# Shaping a minibinder against a DUF2147 domain

We start with a 71-residue minibinder whose second helix lies across the strands of its target, a DUF2147 domain-containing protein from Rhodobacterales. Every structure and binding outcome here comes from computational prediction, and none has been measured.

Target sequence: MKPRAHSWAYAAFLICGVLYGGSAEAQAQSLAEALAGDWVGTGTLANGYEAVPQTGRCRVEIAQGEDKAVLDITGTCAIPSGRSRFALRAVLDGDNRVRAAARANGVEGTTQYAGTVTRTGLDIVSRAPIILDDAQFQSRFVIKLPAKNAFRMLHWLQPADAASARQTLAMDFQRKQGMP

Starting binder: MKNKKFSKKPYKTLSEHKKDLKKLIKKFEEILSSGEIDEEEIFIFDFELSYFKFEFKAYVRYKLGLDDDVE

On that helix, F43, F47, Y51 and F54 form an aromatic stripe facing the target. Around it, E40, D46 and E55 make salt bridges with target R127, R89 and R85, respectively. The binder's N-terminal loop also reaches in, setting F6 against target A78, I79 and P80.

## The face of the second helix

Our first variant, E39->Q with E48->T, yields a binder predicted to grip the target about as firmly as the starting design. E39 only grazes target R99, and glutamine finds no lasting partner. At 48, threonine keeps the hydrogen bond that glutamate makes to target T110. Little changes, and the starting design remains the running best.

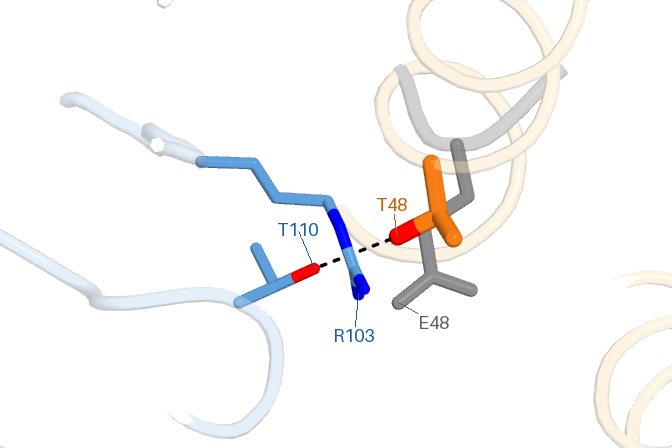
E48->T beside target R103 and T110, with the old side chain in gray, the new one in orange and target residues in blue. Throughout, dashed lines are the polar contacts of just the one model drawn; a bond that most other predictions lack is treated as absent in the text.

F43->H, applied to this binder, gives predicted binding roughly equivalent to the running best. Phenylalanine rests on target R89, V91 and A101, whereas histidine only brushes R89. Meanwhile, binder Y51 gains contact with target F86, which may offset the loss. We keep F43.

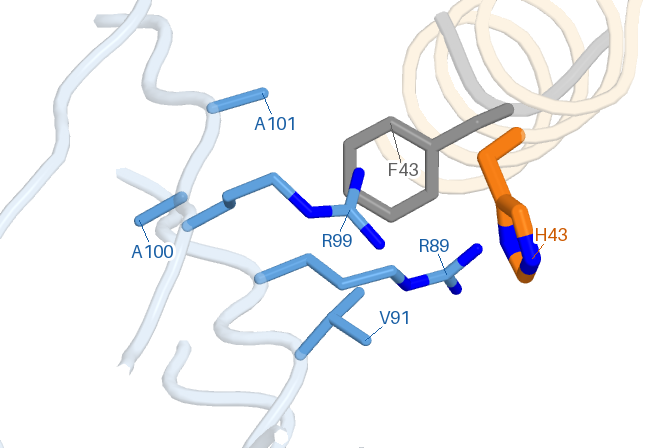
F43->H with target R89, V91 and A101.

Next, E48->D with E71->D: a better binder, by prediction. The shorter acid at 48 keeps the hydrogen bond to target T110 and adds a salt bridge with target R103. At the C-terminus, E71 has no stable partner, while D71 lightly touches target R57. The salt bridge is the likelier explanation, but the mutations come together, so neither can claim the credit. Both enter the running best.

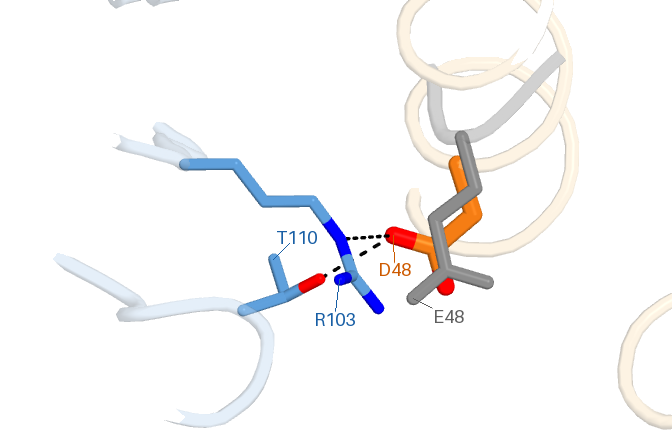
E48->D with target R103 and T110.

Against the target, the variant with I44->S and F47->V is predicted to perform far worse than the running best. I44 leans on target Q112, while serine only skims that residue and target T110. F47 spreads across target A87, L88, R89, A101, A102, R103 and T110, and valine no longer reaches A87, L88 or T110.

The binder shifts, and S50 loses its hydrogen bond to target R89. Y51 finds target A104 and the backbone of N105, and F54 finds target G75, but these contacts apparently cannot replace the lost hydrophobic bulk. We drop both mutations.

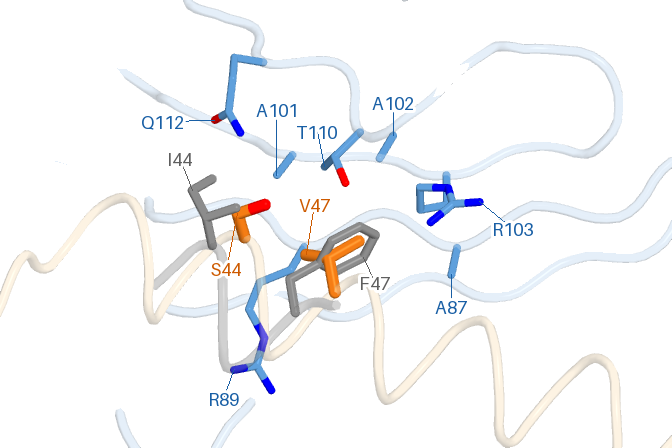
F47->V and I44->S with target A87, R89, A101, R103, T110 and Q112.

F43->E yields a binder expected to grip far less firmly than the running best. The ring's packing against target R89, V91, A100 and A101 gives way to a glancing contact with R89. The pose shifts, parting I44 from target Q112 and breaking the bond from S50 to target R89. Since histidine also loses packing here and is tolerated, the trouble may be losing the ring altogether, or putting a negative charge over a nonpolar patch.

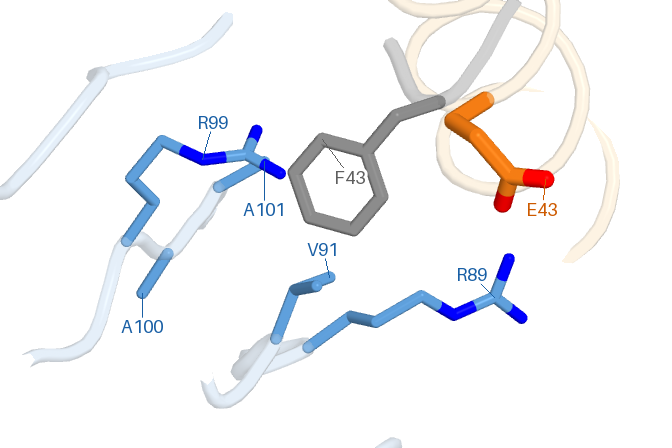
F43->E with target R89, V91, A100 and A101.

F47->L and A58->V, applied together, yield a far looser binder in the prediction. Beforehand, F47 covers the patch around target A87 and A101, and A58 sits against target R85. Afterward, the binder cannot be placed reliably, so we have no new contacts to interpret. A need for the broad ring at 47 would fit both this and the valine result, though neither variant changes 47 alone.

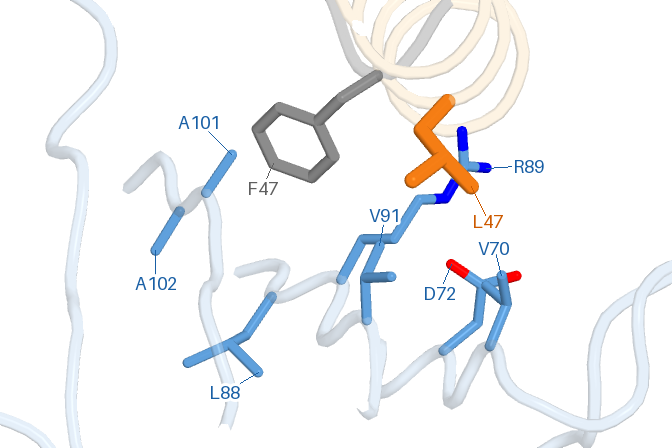
F47->L, with the variant laid onto the earlier design's pose, near target L88, R89, V91 and A101.

Now F54->I: a worse binder, as modelled. Phenylalanine lies against target T74 and R85, but isoleucine ends up at target T110 and Q112, with the binder in a different pose. A flat ring can lie along an arginine in a way that a branched side chain cannot, which may help hold the helix in place.

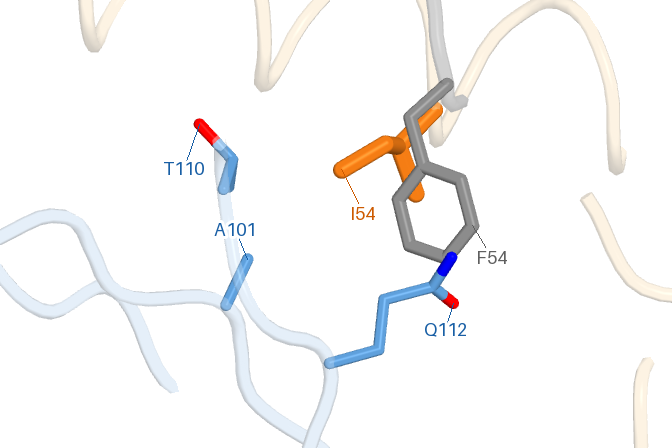
F54->I, with the old binder laid onto the new pose, near target A101, T110 and Q112.

The A58->E variant is computed to perform worse than the running best. Like alanine, glutamate rests on target R85, and it adds a salt bridge with target R59. But the pose shifts, so perhaps accommodating the longer side chain costs more than the charge pair returns. We keep A58.

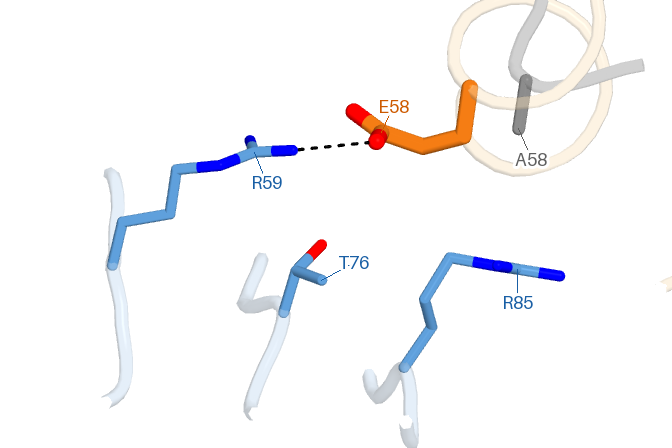
A58->E with target R59, T76 and R85.

## The flanking loops and the helices between them

K5->A yields a binder predicted to grip the target more firmly than the running best. In the N-terminal loop, lysine makes only glancing contacts with target N47, R83, S84, N105 and G106. With alanine, the backbone at this position hydrogen-bonds to target N47 and S84. Removing a long, positive side chain near an arginine plausibly lets the loop settle closer. This variant becomes the running best.

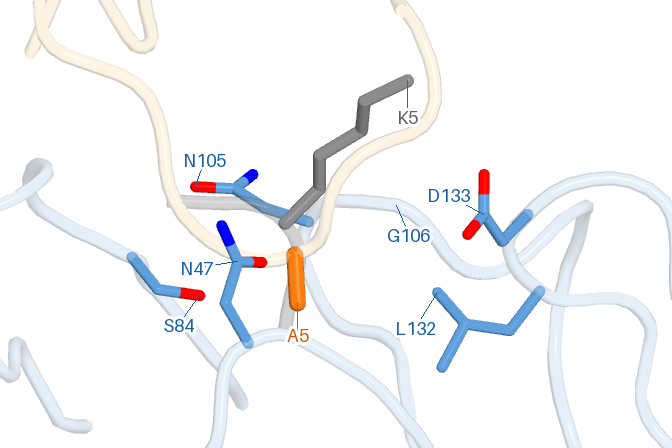
K5->A with target N47, S84, N105 and G106.

E30->K, applied to this binder, leaves expected binding about where it is. Position 30 is on the first helix, and neither side chain holds a contact with the target, which probably explains why reversing the charge matters so little. We keep E30.

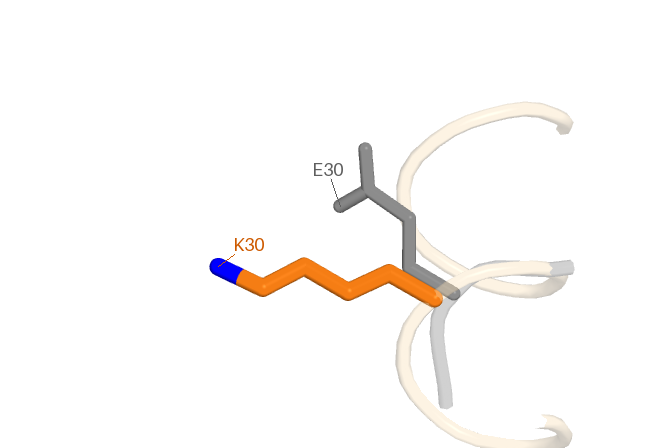
E30->K, with no target residue near enough to be drawn.

Then F6->L: a far worse binder, by prediction. In the running best, F6 nestles among target L45, N47, C77, I79, G82, R83 and S84, and its backbone hydrogen-bonds to target N47. Leucine keeps no stable contact at all. Being hydrophobic seems insufficient here, and the loop may need the ring's size and flatness as an anchor.

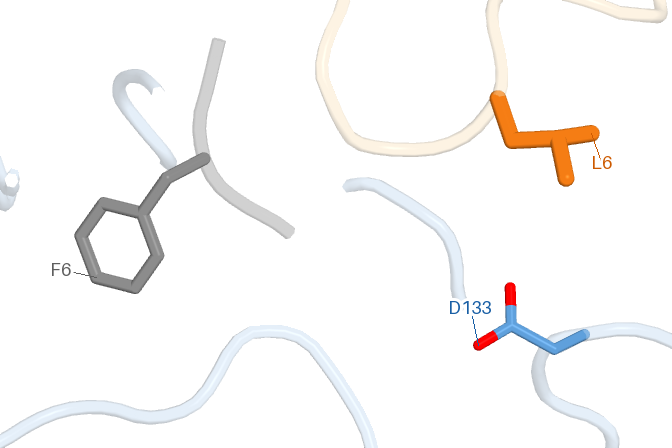
F6->L, with the old binder laid onto the new pose, near target D133.

The variant with E30->K and D48->E is predicted to perform on par with the running best, which we retain. Position 30 again stays out of contact. Glutamate at 48 keeps aspartate's salt bridge with target R103 and hydrogen bond to target T110, and also packs against that threonine. So in this background either acid reaches the arginine, which cautions us against treating aspartate as special.

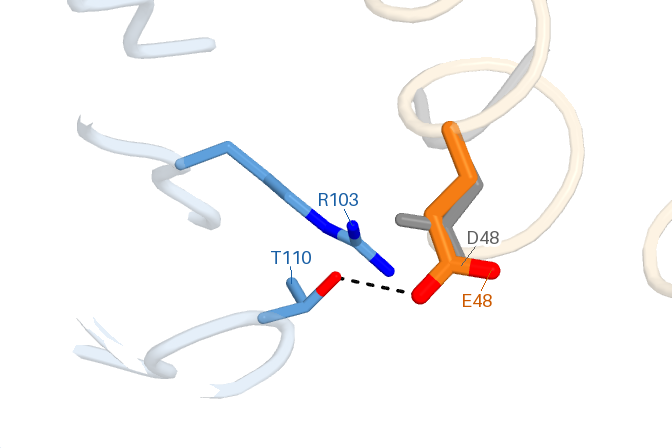
D48->E with target R103 and T110.

D67->E yields a binder modelled to hold on about as firmly as the running best. Neither acid finds a lasting target partner from this spot in the C-terminal loop, so the extra length seems to have nothing to act on. D67 stays.

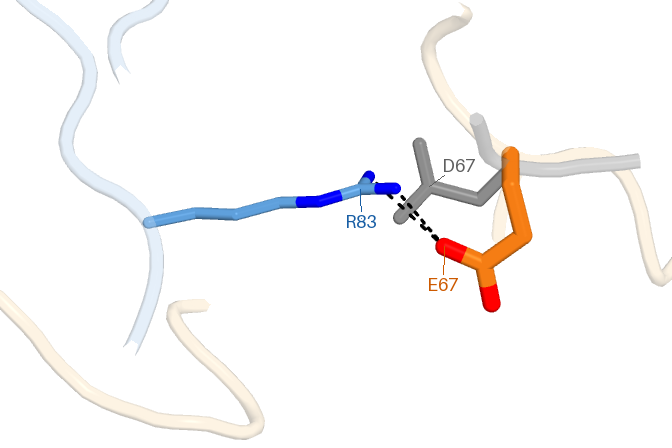
D67->E with target R83.

P10->G, applied to the N-terminal loop, yields a looser binder in the prediction. The backbone hydrogen bond to target R85 survives, but proline's packing against target R83 is gone. Elsewhere, F43 leaves target A100, while I44 gains target T110 and Y51 gains target F86. Proline restricts a backbone and glycine frees it, so added flexibility may compound the lost packing.

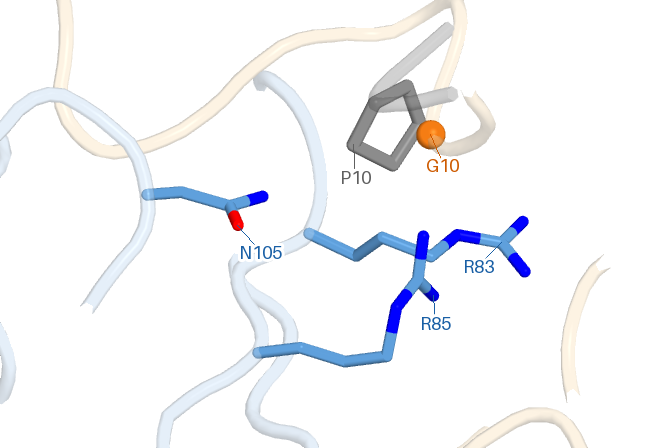
P10->G with target R83, R85 and N105.

Take S7->D with F54->N: predicted binding is far worse. The binder adopts a different pose, in which D7 lacks the backbone hydrogen bond that S7 makes to target R83. At 54, the ring's contacts with target T74 and R85 give way to an asparagine that merely brushes target T110 and Q112. This echoes the isoleucine variant, although either mutation could contribute.

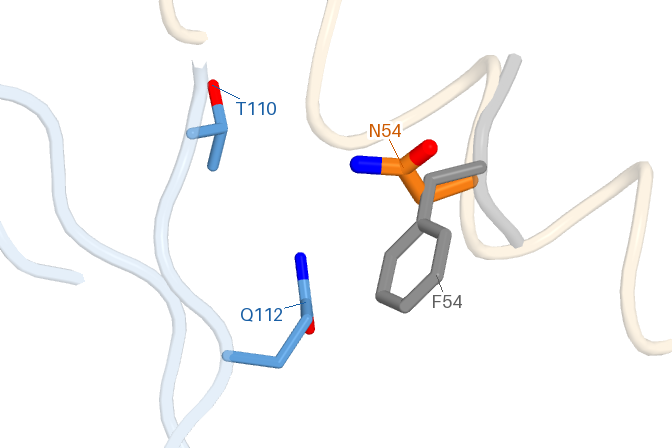
F54->N, with the old binder laid onto the new pose, near target T110 and Q112.

Against the target, the variant with N3->Y and A58->E is expected to perform far worse than the running best. In the loop, N3 skims target G106, L132 and D133, and tyrosine holds no contact. E58 again keeps alanine's contact with target R85 and bridges to target R59. That mutation is unfavorable alone in an earlier background, so we cannot say how much the tyrosine adds to the loss.

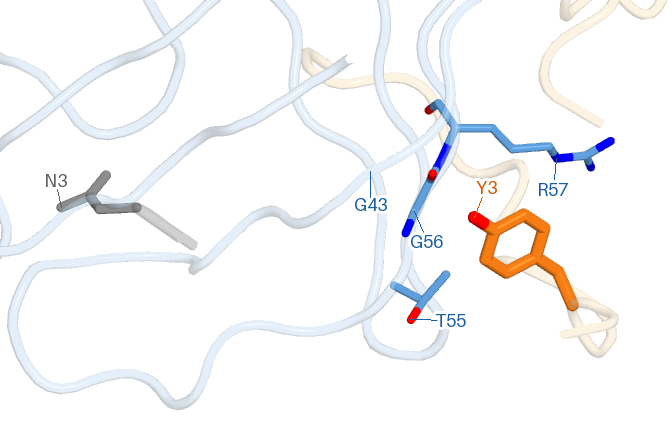
N3->Y, with the old binder laid onto the new pose, near target G43, T55, G56 and R57.

S7->A yields a binder computed to grip less firmly than the running best. Both residues make the same backbone-to-backbone hydrogen bond with target R83, so the contacts do not explain the result. Serine's hydroxyl may help the loop keep its shape.

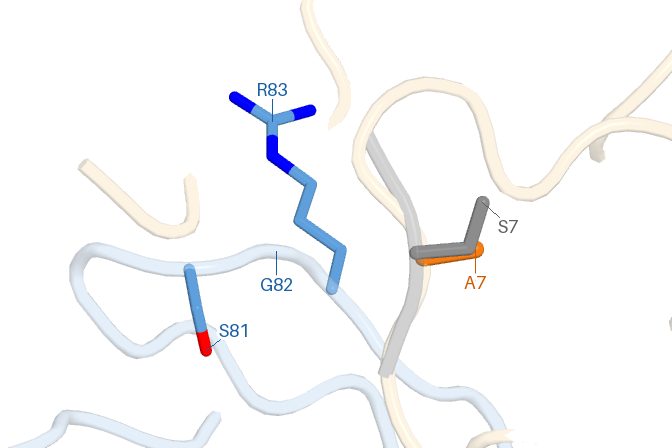
S7->A with target S81, G82 and R83.

S7->T and I44->L, applied together, yield a binder predicted to be looser. Threonine preserves the backbone bond to target R83, and leucine preserves the packing on target Q112. Binder V70 even gains a backbone hydrogen bond to target R57. The contacts leave the loss unexplained, though altered branching at either position could disturb the fit.

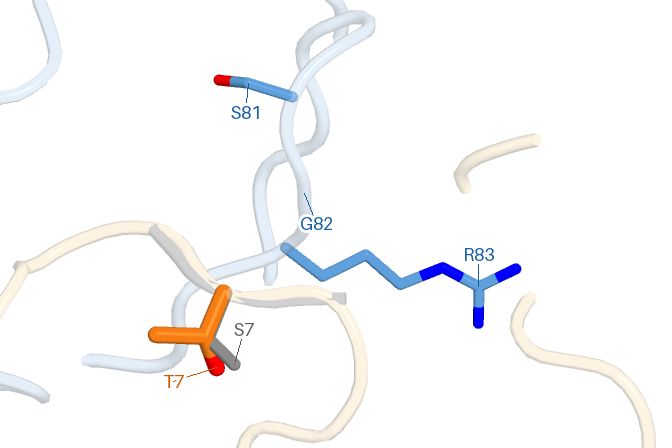
S7->T with target S81, G82 and R83.

## The whole interface

The best design overall carries K5->A, E48->D and E71->D, and its predicted binding is far better than that of the starting design.

Final binder: MKNKAFSKKPYKTLSEHKKDLKKLIKKFEEILSSGEIDEEEIFIFDFDLSYFKFEFKAYVRYKLGLDDDVD

In this confidently modelled complex, both loops support the second helix. At one end, K4 makes a salt bridge with target D133. At the other, D68 pairs with target R83, while binder D69 and V70 rest on target T76.

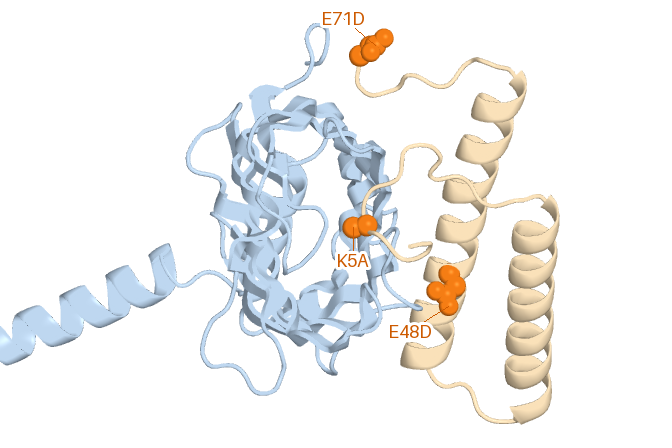
The final complex, with the target in pale blue, the binder in pale orange and side chains that differ from the start as orange spheres.

So what does this target want? The predictions favor aromatic rings laid across its strands: phenylalanine at binder positions 6 and 54, probably also at 47, and a ring at 43, where histidine is tolerated. Y51 and I44 add packing, though neither is tested alone. Around them, acids at 40, 46, 48 and 55 meet the target's arginines, with either aspartate or glutamate serving at 48 in the final background.

In the N-terminal loop, the predictions favor alanine at 5, serine at 7 and proline at 10, each of which hydrogen-bonds to the target through its backbone. They argue against trading the rings for aliphatic side chains, putting glycine at 10, or placing glutamate at 43 or 58. Even on this arginine-rich surface, a new salt bridge need not improve predicted binding.